Biochemist: The target is a resolvase/invertase-type recombinase catalytic domain-containing protein from Coriobacteriia.

Target sequence: MRAEGRALRAAIYASASNWAPLTRPDVPLAEQSRRCREAIDADPTLRRAATYRNRYANGEAGDYRRLVEDAVNRRFDCLVVCGGNRLGPSERAAFFLVGRFLAPAGFRVVDVAEGWDTEASGGRAYAFHLRGMSRTERRAERRSEDGAQEQED

Starting nanobody: EVQLQASGGGFVQPGGSLRLSCAASGYTSDTILYGWFRQAPGKEREFVSAIFPLFFDLTYYADSVKGRFTISRDNSKNTVYLQMNSLRAEDTATYYCAPGRYFNIGNLFESFKYWGQGTQVTVSS

Predicted structure:
């Protein structure tokens, strides 16, 4: 049996920044936070410890700087987000945050939008997924544009 | 590879100020941070400050310079600055800037590999 009181301190990050849209309309911050809280509360290995928010879609940081500083200082053990597209201002930033910082440093990352948990998948698999999100989105957009162009004829 | 060139050093009295500049050339998409380091004669190189453009210009400072030094950057000029205020004799050193490709929490020096020429800062009465 796992020792009681060893639940991972889970931090929530909700962000209006969205470099690879998953839904239309975009998920509001309150709903992102609610979904993350539900996932934490449903998992006995996690406890809620902090919430970070960025209400800005225009590249301003909101709480993102404090999130990274608190990660450096080990103020939490697990990061919970409603989509990898929230992790920083771009695909490149999200990939580096997870692949070059959080995962190598032993942080767990849970993405409640796409059903990722790095405890199950490993950090490298999720980081590669993040790196591919822009490419997949661009390919889907090209096929939609190509189909519309063909129908015009 | 990325080459960084530090400039703006000089002679200054204690309590004075200087602004160092670090111009990047050959920038690559792999650079995630820029750092300032310094080395006094007979001493090992030490971390001074870092900035993370990819993370909303998040900054870090060595304890010895917190509150006195400010790192910043100018996106239009691809230049990083170190504003040094309230200078002390112990700040006398050659100052270097370097790009970083990887953030290693345990050893910031491993994040920085390609050092340019430094610029001398001398703080003396």
């Amino acid at each position: 049996m796992r020792a009681e009181g060893r639940a991972l301190r889970a931090a929530i990050y909700a962000s209006a920044s969205n470099w690879a849209p998953l839904t239309r309309p975009d998920v509001p911050l309150a709903e992102q936070s609610r979904r993350c809280r539900e996932a934490i509360d449903a998992d006995p290995t996690l406890r809620r410890a902090a919430t970070y928010r960025n209400r800005y879609a225009n590249g301003e940081a909101g709480d993102y700087r404090r999130l990274v500083e608190d990660a450096v200082n080990r103020r939490f053990d697990c990061l919970v987000v409603c989509g990898g597209n929230r992790l920083g201002p771009s695909e490149r930033a999200a990939f580096f945050l997870v692949g070059r910082f959080l995962a190598p440093a032993g942080f767990r990352v849970v993405d409640v939008a796409e059903g990722w948990d790095t405890e199950a998948s490993g950090g490298r698999a999720y980081a590669f997924h993040l790196r591919g999100m822009s490419r997949t989105e661009r390919r889907a957009e090209r096929r939609s544009e190509d189909g519309a162009q063909e129908q015009e004829d | 590879e990325v080459q960084l060139q530090a400039s703006g050093g000089g002679f200054v009295q204690p309590g004075g100020s200087l602004r160092l500049s670090c111009a990047a050339s050959g920038y690559t998409s792999d650079t995630i941070l820029y750092g300032w380091f310094r080395q006094a004669p007979g001493k090992e190189r030490e971390f001074v400050s870092a900035i993370f453009p990819l993370f909303f210009d998040l900054t870090y400072y060595a304890d010895s310079v917190k509150g006195r030094f400010t790192i910043s950057r100018d996106n239009s000029k691809n230049t990083v600055y170190l504003q040094m205020n309230s200078l002390r004799a112990e700040d006398t050193a050659t100052y270097y800037c370097a790009p970083g490709r990887y953030f290693n929490i345990g050893n910031l020096f491993e994040s920085f590999k390609y050092w340019g020429q430094g610029t001398q800062v001398t703080v003396s009465s």

Structural biologist: The structures are computed, so every binding effect drawn from them is a prediction, not a measurement.

Biochemist: What does L54G+T59Q do to the nanobody?

Structural biologist: It is predicted to be damaging. Binder Leu54, in CDR2, rests against target Arg92 and Phe96, while binder Thr59 makes no steady contact. Glycine probably costs that packing, but the candidate cannot be placed reliably.

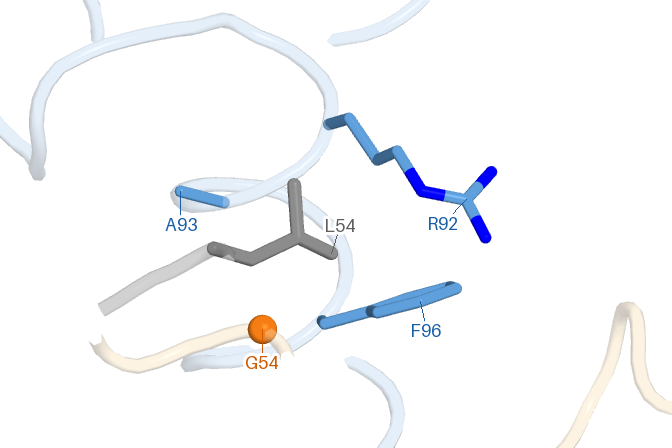
L54G near target Arg92, Ala93 and Phe96, with the old side chain gray, the new orange and the target blue. Each close-up shows one of several predicted models, with close polar atoms joined by dashes; the discussion ignores those that don't recur across predictions.

Biochemist: And D30Q+F56N?

Structural biologist: The modelled interaction gets weaker. Binder Asp30, in CDR1, only grazes the target, but Phe56, in CDR2, covers target Gly59, Glu60, Ala61, Tyr64, Arg65 and Pro89. Small, polar asparagine likely cannot replace that broad ring, although the new pose is uncertain.

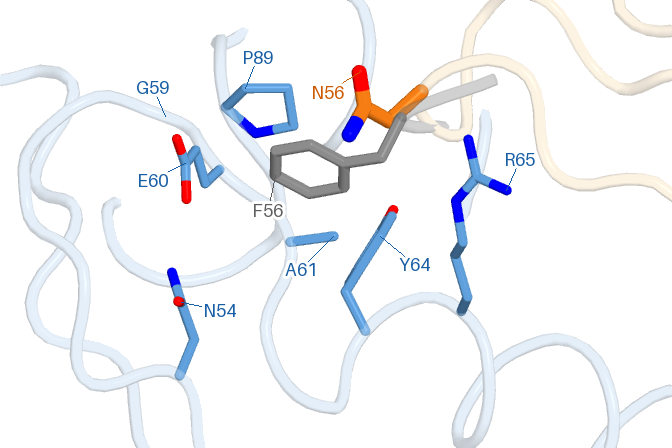
F56N near target Glu60, Tyr64, Arg65 and Pro89.

Biochemist: How about Y27E+F55T?

Structural biologist: A predicted loss, with no dependable pose. Binder Tyr27, in CDR1, has no steady partner, whereas Phe55, in CDR2, meets target Tyr64, Ala93 and Leu97. Threonine's hydroxyl may suit that largely nonpolar patch poorly.

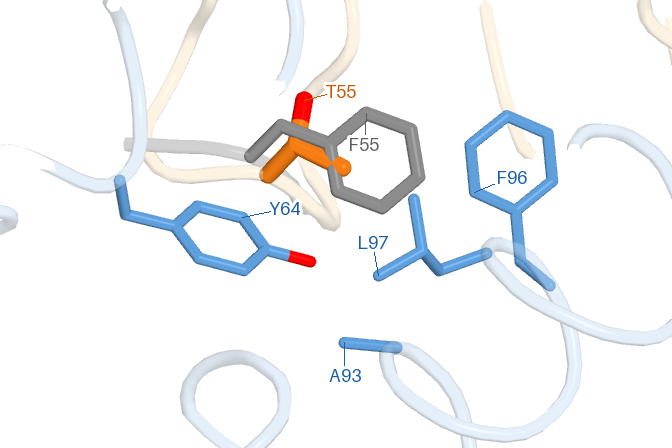
F55T near target Tyr64, Ala93, Phe96 and Leu97.

Biochemist: What about S29K+F55V?

Structural biologist: That is predicted to be deleterious. Binder Ser29, in CDR1, has a backbone hydrogen bond with target Arg92, which lysine might repel. Valine keeps binder position 55 nonpolar but branches close to the backbone. Without a trustworthy pose, I cannot say which matters.

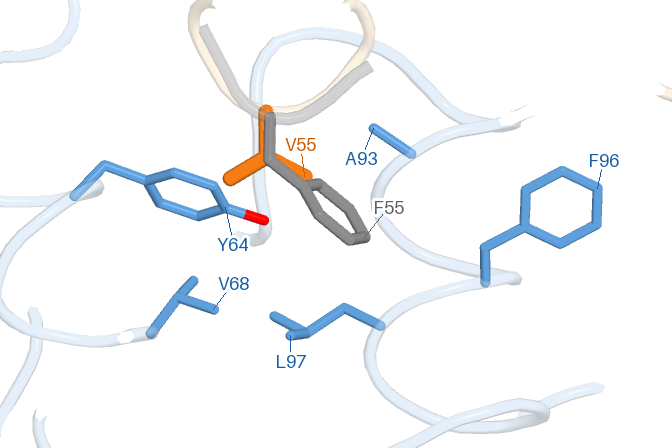
F55V laid onto the earlier pose, near target Tyr64, Ala93 and Leu97.

Biochemist: And F56Y+I105L?

Structural biologist: A predicted gain, making this the new parent. Binder Tyr56 keeps most of the old ring's contacts, though not those with target Arg65. In CDR3, Leu105 retains target Phe101 and also reaches Val72. That wider hydrophobic contact may help, but neither change is seen alone.

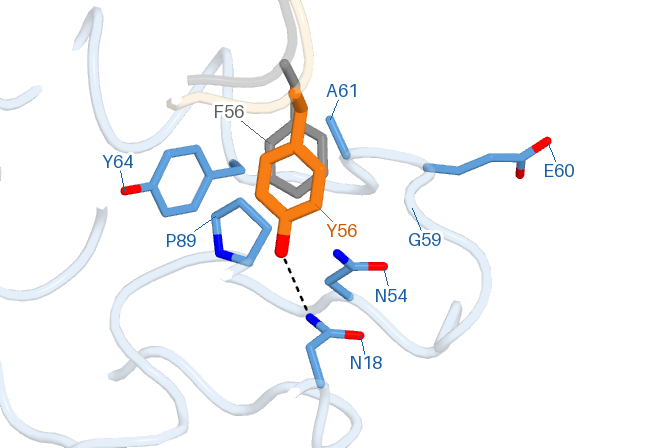
F56Y near target Gly59, Glu60, Ala61, Tyr64 and Pro89.

Biochemist: What happens with I32T+Y56A?

Structural biologist: The modelled interaction gets weaker. In the parent, CDR1 Ile32 touches target Phe96, and binder Tyr56 spreads over the patch around target Tyr64. Both replacements offer less nonpolar surface, a plausible cause, though their contacts are unresolved.

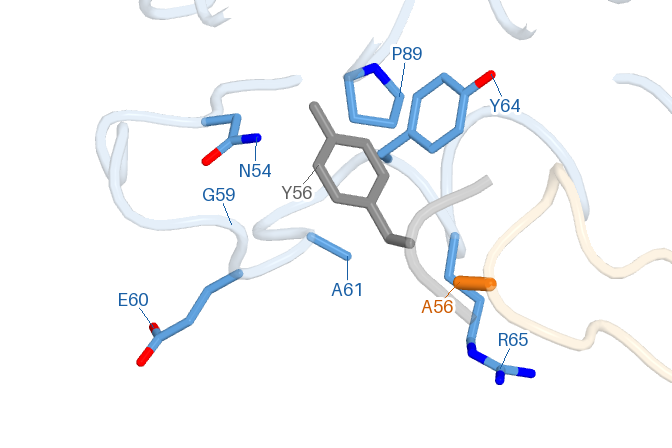
Y56A near target Glu60, Tyr64, Arg65 and Pro89.

Biochemist: And D30K+L54F?

Structural biologist: It is predicted to be damaging. Both binder positions lie beside target Arg92, where lysine brings a like charge and phenylalanine may crowd the space leucine fills. That is inference, since no clear pose emerges.

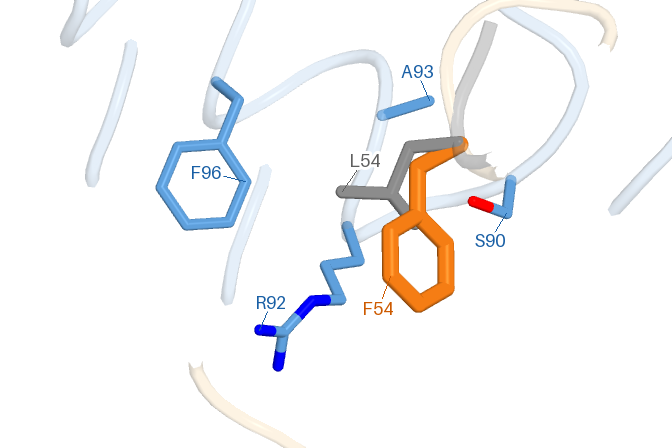
L54F laid onto the earlier pose, near target Ser90, Arg92, Ala93 and Phe96.

Biochemist: How about F55G+L105P?

Structural biologist: A large predicted gain, and both changes carry forward. Binder Gly55 gives up the ring's packing and merely brushes target Pro89 and Ala93, while binder Pro105 keeps target Val72 and Phe101. The nanobody shifts: its Asp30 forms a salt bridge with target Arg92, which loses its contacts with binder Ser29 and Leu54, and binder Leu33 replaces Ile32 against target Phe96. Glycine may permit a loop shape that threonine and valine do not, or proline may steady CDR3; the two effects cannot be separated.

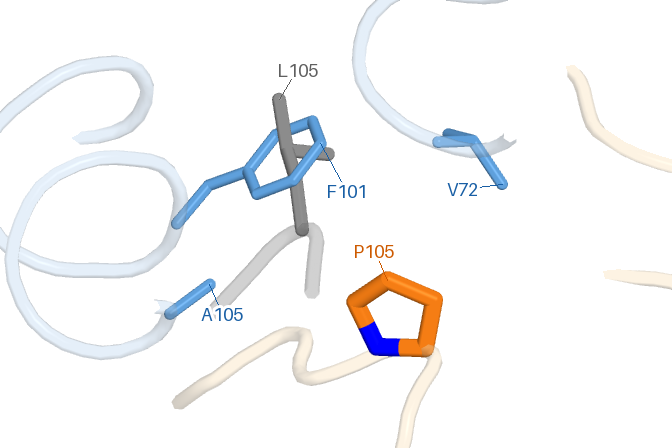
L105P near target Val72, Phe101 and Ala105, with the old binder laid onto the new pose.

Biochemist: What does Y102L+P105A do?

Structural biologist: It is predicted to be strongly deleterious. CDR3 Tyr102 lies against target Arg100 and Pro104. In a shifted pose, Leu102 instead meets target Val72 and Phe101, while binder Ala105 loses steady contact and framework Tyr60 leaves target Val72. Leucine seems to take over proline's site while leaving tyrosine's behind.

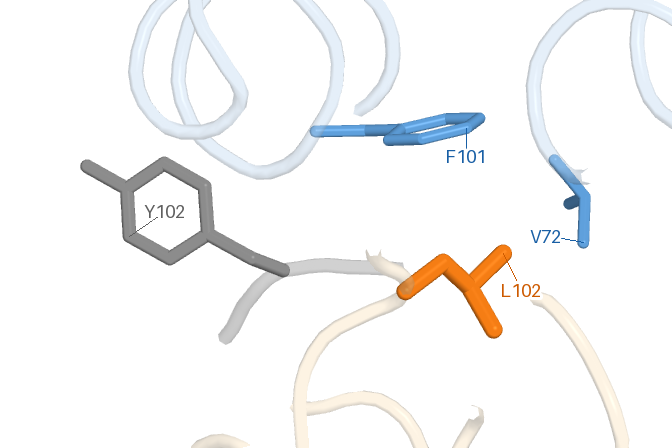
Y102L near target Val72 and Phe101, with the old binder laid onto the new pose.

Biochemist: And S29T+Y56K?

Structural biologist: The modelled interaction gets much weaker, and the placement is uncertain. Binder Ser29 has no steady contact in this parent, so suspicion falls on Tyr56, which covers its patch and now has a backbone hydrogen bond with target Arg65. Lysine lacks the flat ring and may repel that arginine.

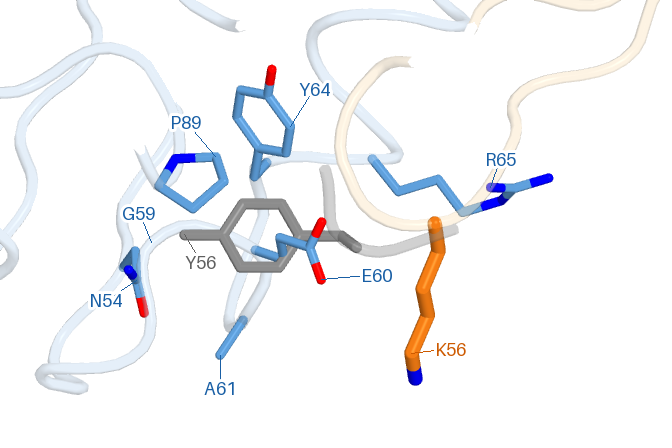
Y56K near target Glu60, Tyr64, Arg65 and Pro89.

Biochemist: What about D30S+Y56F?

Structural biologist: A predicted loss. Binder Ser30 cannot keep the salt bridge to target Arg92. Binder Phe56 meets target Tyr64, Arg65 and Val68 but leaves Gly59, Glu60, Ala61 and Pro89. New contacts from binder Phe52 and Leu54 apparently do not compensate.

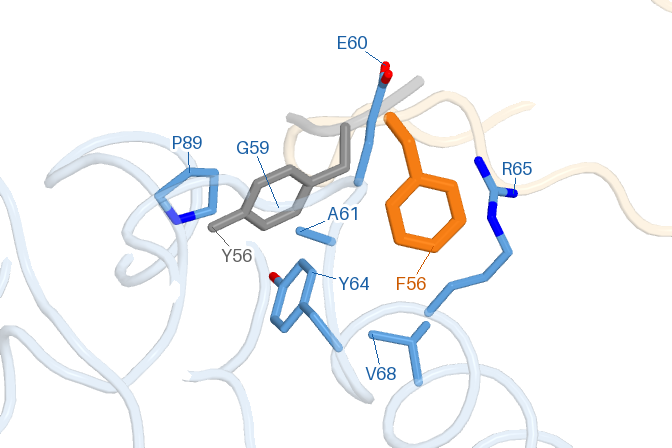
Y56F near target Tyr64, Arg65, Val68 and Pro89.

Biochemist: And L58P+F103Y?

Structural biologist: That is predicted to be very damaging. CDR2 Leu58 contacts target Tyr64, Arg65 and Val68. CDR3 Phe103 sits among target Val72, Phe96 and Phe101, its backbone hydrogen-bonded to that of Arg100. Proline could distort CDR2, and tyrosine could bury a hydroxyl, but there is no reliable pose to check either idea.

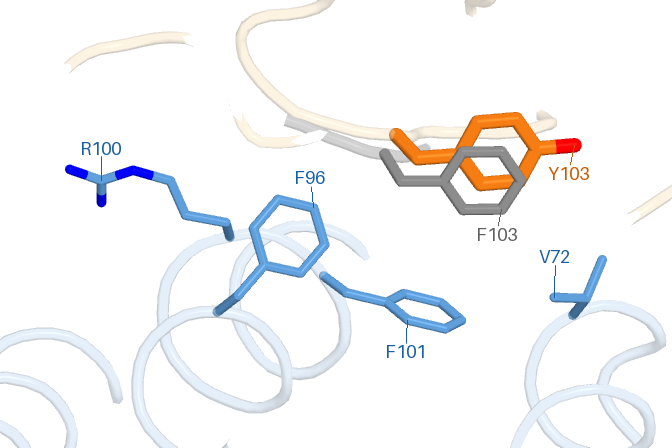
F103Y laid onto the earlier pose, near target Val72, Phe96, Arg100 and Phe101.

Biochemist: How does L58D+F103P fare?

Structural biologist: The modelled interaction gets weaker. Binder Asp58 gains a salt bridge with target Arg65 but drops Tyr64 and Val68. Binder Pro103, lacking both an aromatic ring and a backbone NH, disengages. The nanobody shifts, bringing its Phe47 and Phe52 onto target Val72, which may cushion the loss.

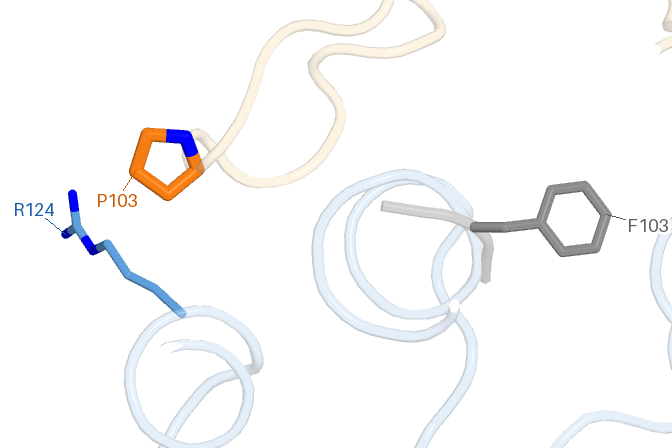
F103P with target Arg124, the old binder laid onto the new pose.

Biochemist: And S29T+Y56V?

Structural biologist: A large predicted loss. Binder Thr29 just skims target Arg92, and binder Val56 keeps only target Tyr64 from tyrosine's broad footprint. Valine appears too short to span this surface. The salt bridge between binder Lys66 and target Glu69 also disappears.

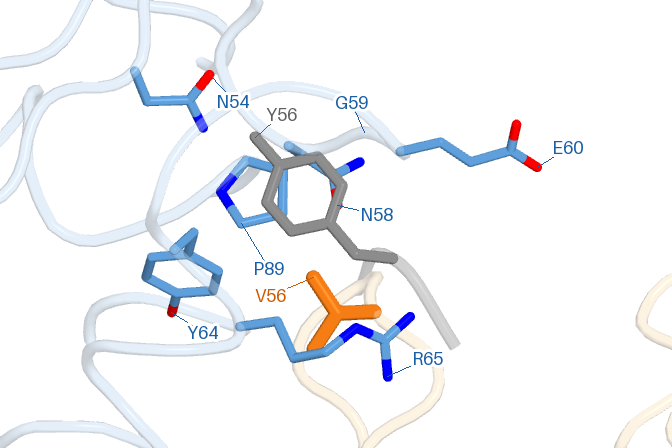
Y56V near target Glu60, Tyr64, Arg65 and Pro89.

Biochemist: What about F52N+F103L?

Structural biologist: It is predicted to be strongly deleterious. CDR2 Phe52 lightly touches target Val68 and Val72, while binder Phe103 is well engaged. Leucine may fill the latter's aromatic surroundings poorly, but the pose is unresolved, and Asn52 could contribute too.

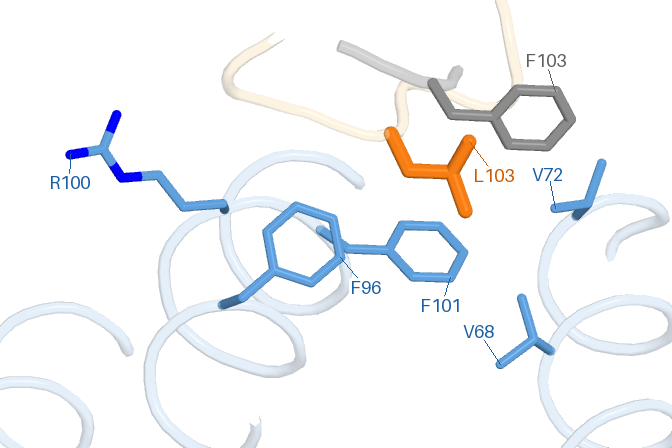
F103L near target Val68, Val72, Phe96, Arg100 and Phe101.

Biochemist: And I32V+P53D?

Structural biologist: This is predicted to be advantageous and becomes the parent. Binder Val32 reaches target Phe96, whereas Ile32 has no steady contact in the preceding design. In CDR2, Asp53 trades proline's packing against target Phe96 for a salt bridge with Arg92. As the pose shifts, binder Asp30 and Leu33 release those same target residues, and binder Phe52 settles against target Phe96, Arg100 and Phe101. The relocated charge pair and added aromatic packing plausibly explain the gain.

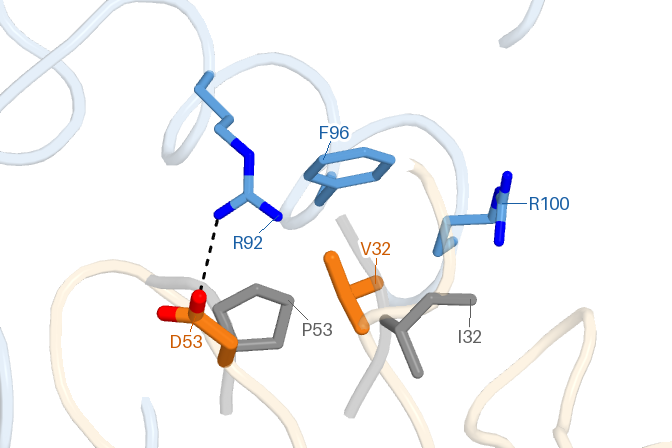
I32V+P53D near target Arg92, Phe96 and Arg100.

Biochemist: Which design is best overall?

Structural biologist: The one carrying I32V+P53D+F55G+F56Y+I105P, a large predicted gain over the start, with a confidently modelled interface.

Its sequence: EVQLQASGGGFVQPGGSLRLSCAASGYTSDTVLYGWFRQAPGKEREFVSAIFDLGYDLTYYADSVKGRFTISRDNSKNTVYLQMNSLRAEDTATYYCAPGRYFNPGNLFESFKYWGQGTQVTVSS

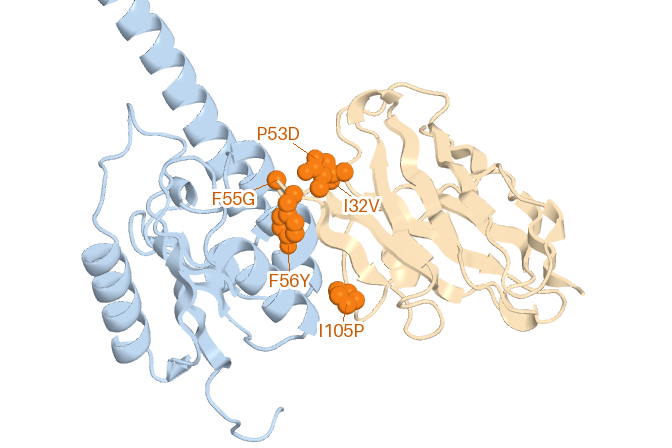
The final complex, with the target pale blue, the binder pale orange and side chains that differ from the start as orange spheres.

Biochemist: So what does this target want from a binder?

Structural biologist: The predictions favor hydrophobic coverage of its helices, plus an acidic partner for target Arg92, supplied by binder Asp53 or, earlier, Asp30. In CDR2, they favor an aromatic residue at 56 against target Tyr64 and Arg65, leucines at 54 and 58 around target Val68, and phenylalanine at 52, which joins binder Val32 on target Phe96.

In CDR3, they favor Tyr102 against target Arg100 and Pro104, and Phe103 against target Val72 and Phe101. Binder Arg101 and Phe103 add backbone hydrogen bonds with target Arg100, and framework Tyr60 helps cover target Val72. Binder Gly55 and Pro105 are favored together, perhaps for loop shape, since neither is a main contact in the final complex.

The predictions argue against small or positive residues at binder position 56, replacing Leu54, Leu58, Tyr102 or Phe103, and putting lysine near target Arg92. Because every candidate pairs two changes, each single-position preference remains an inference.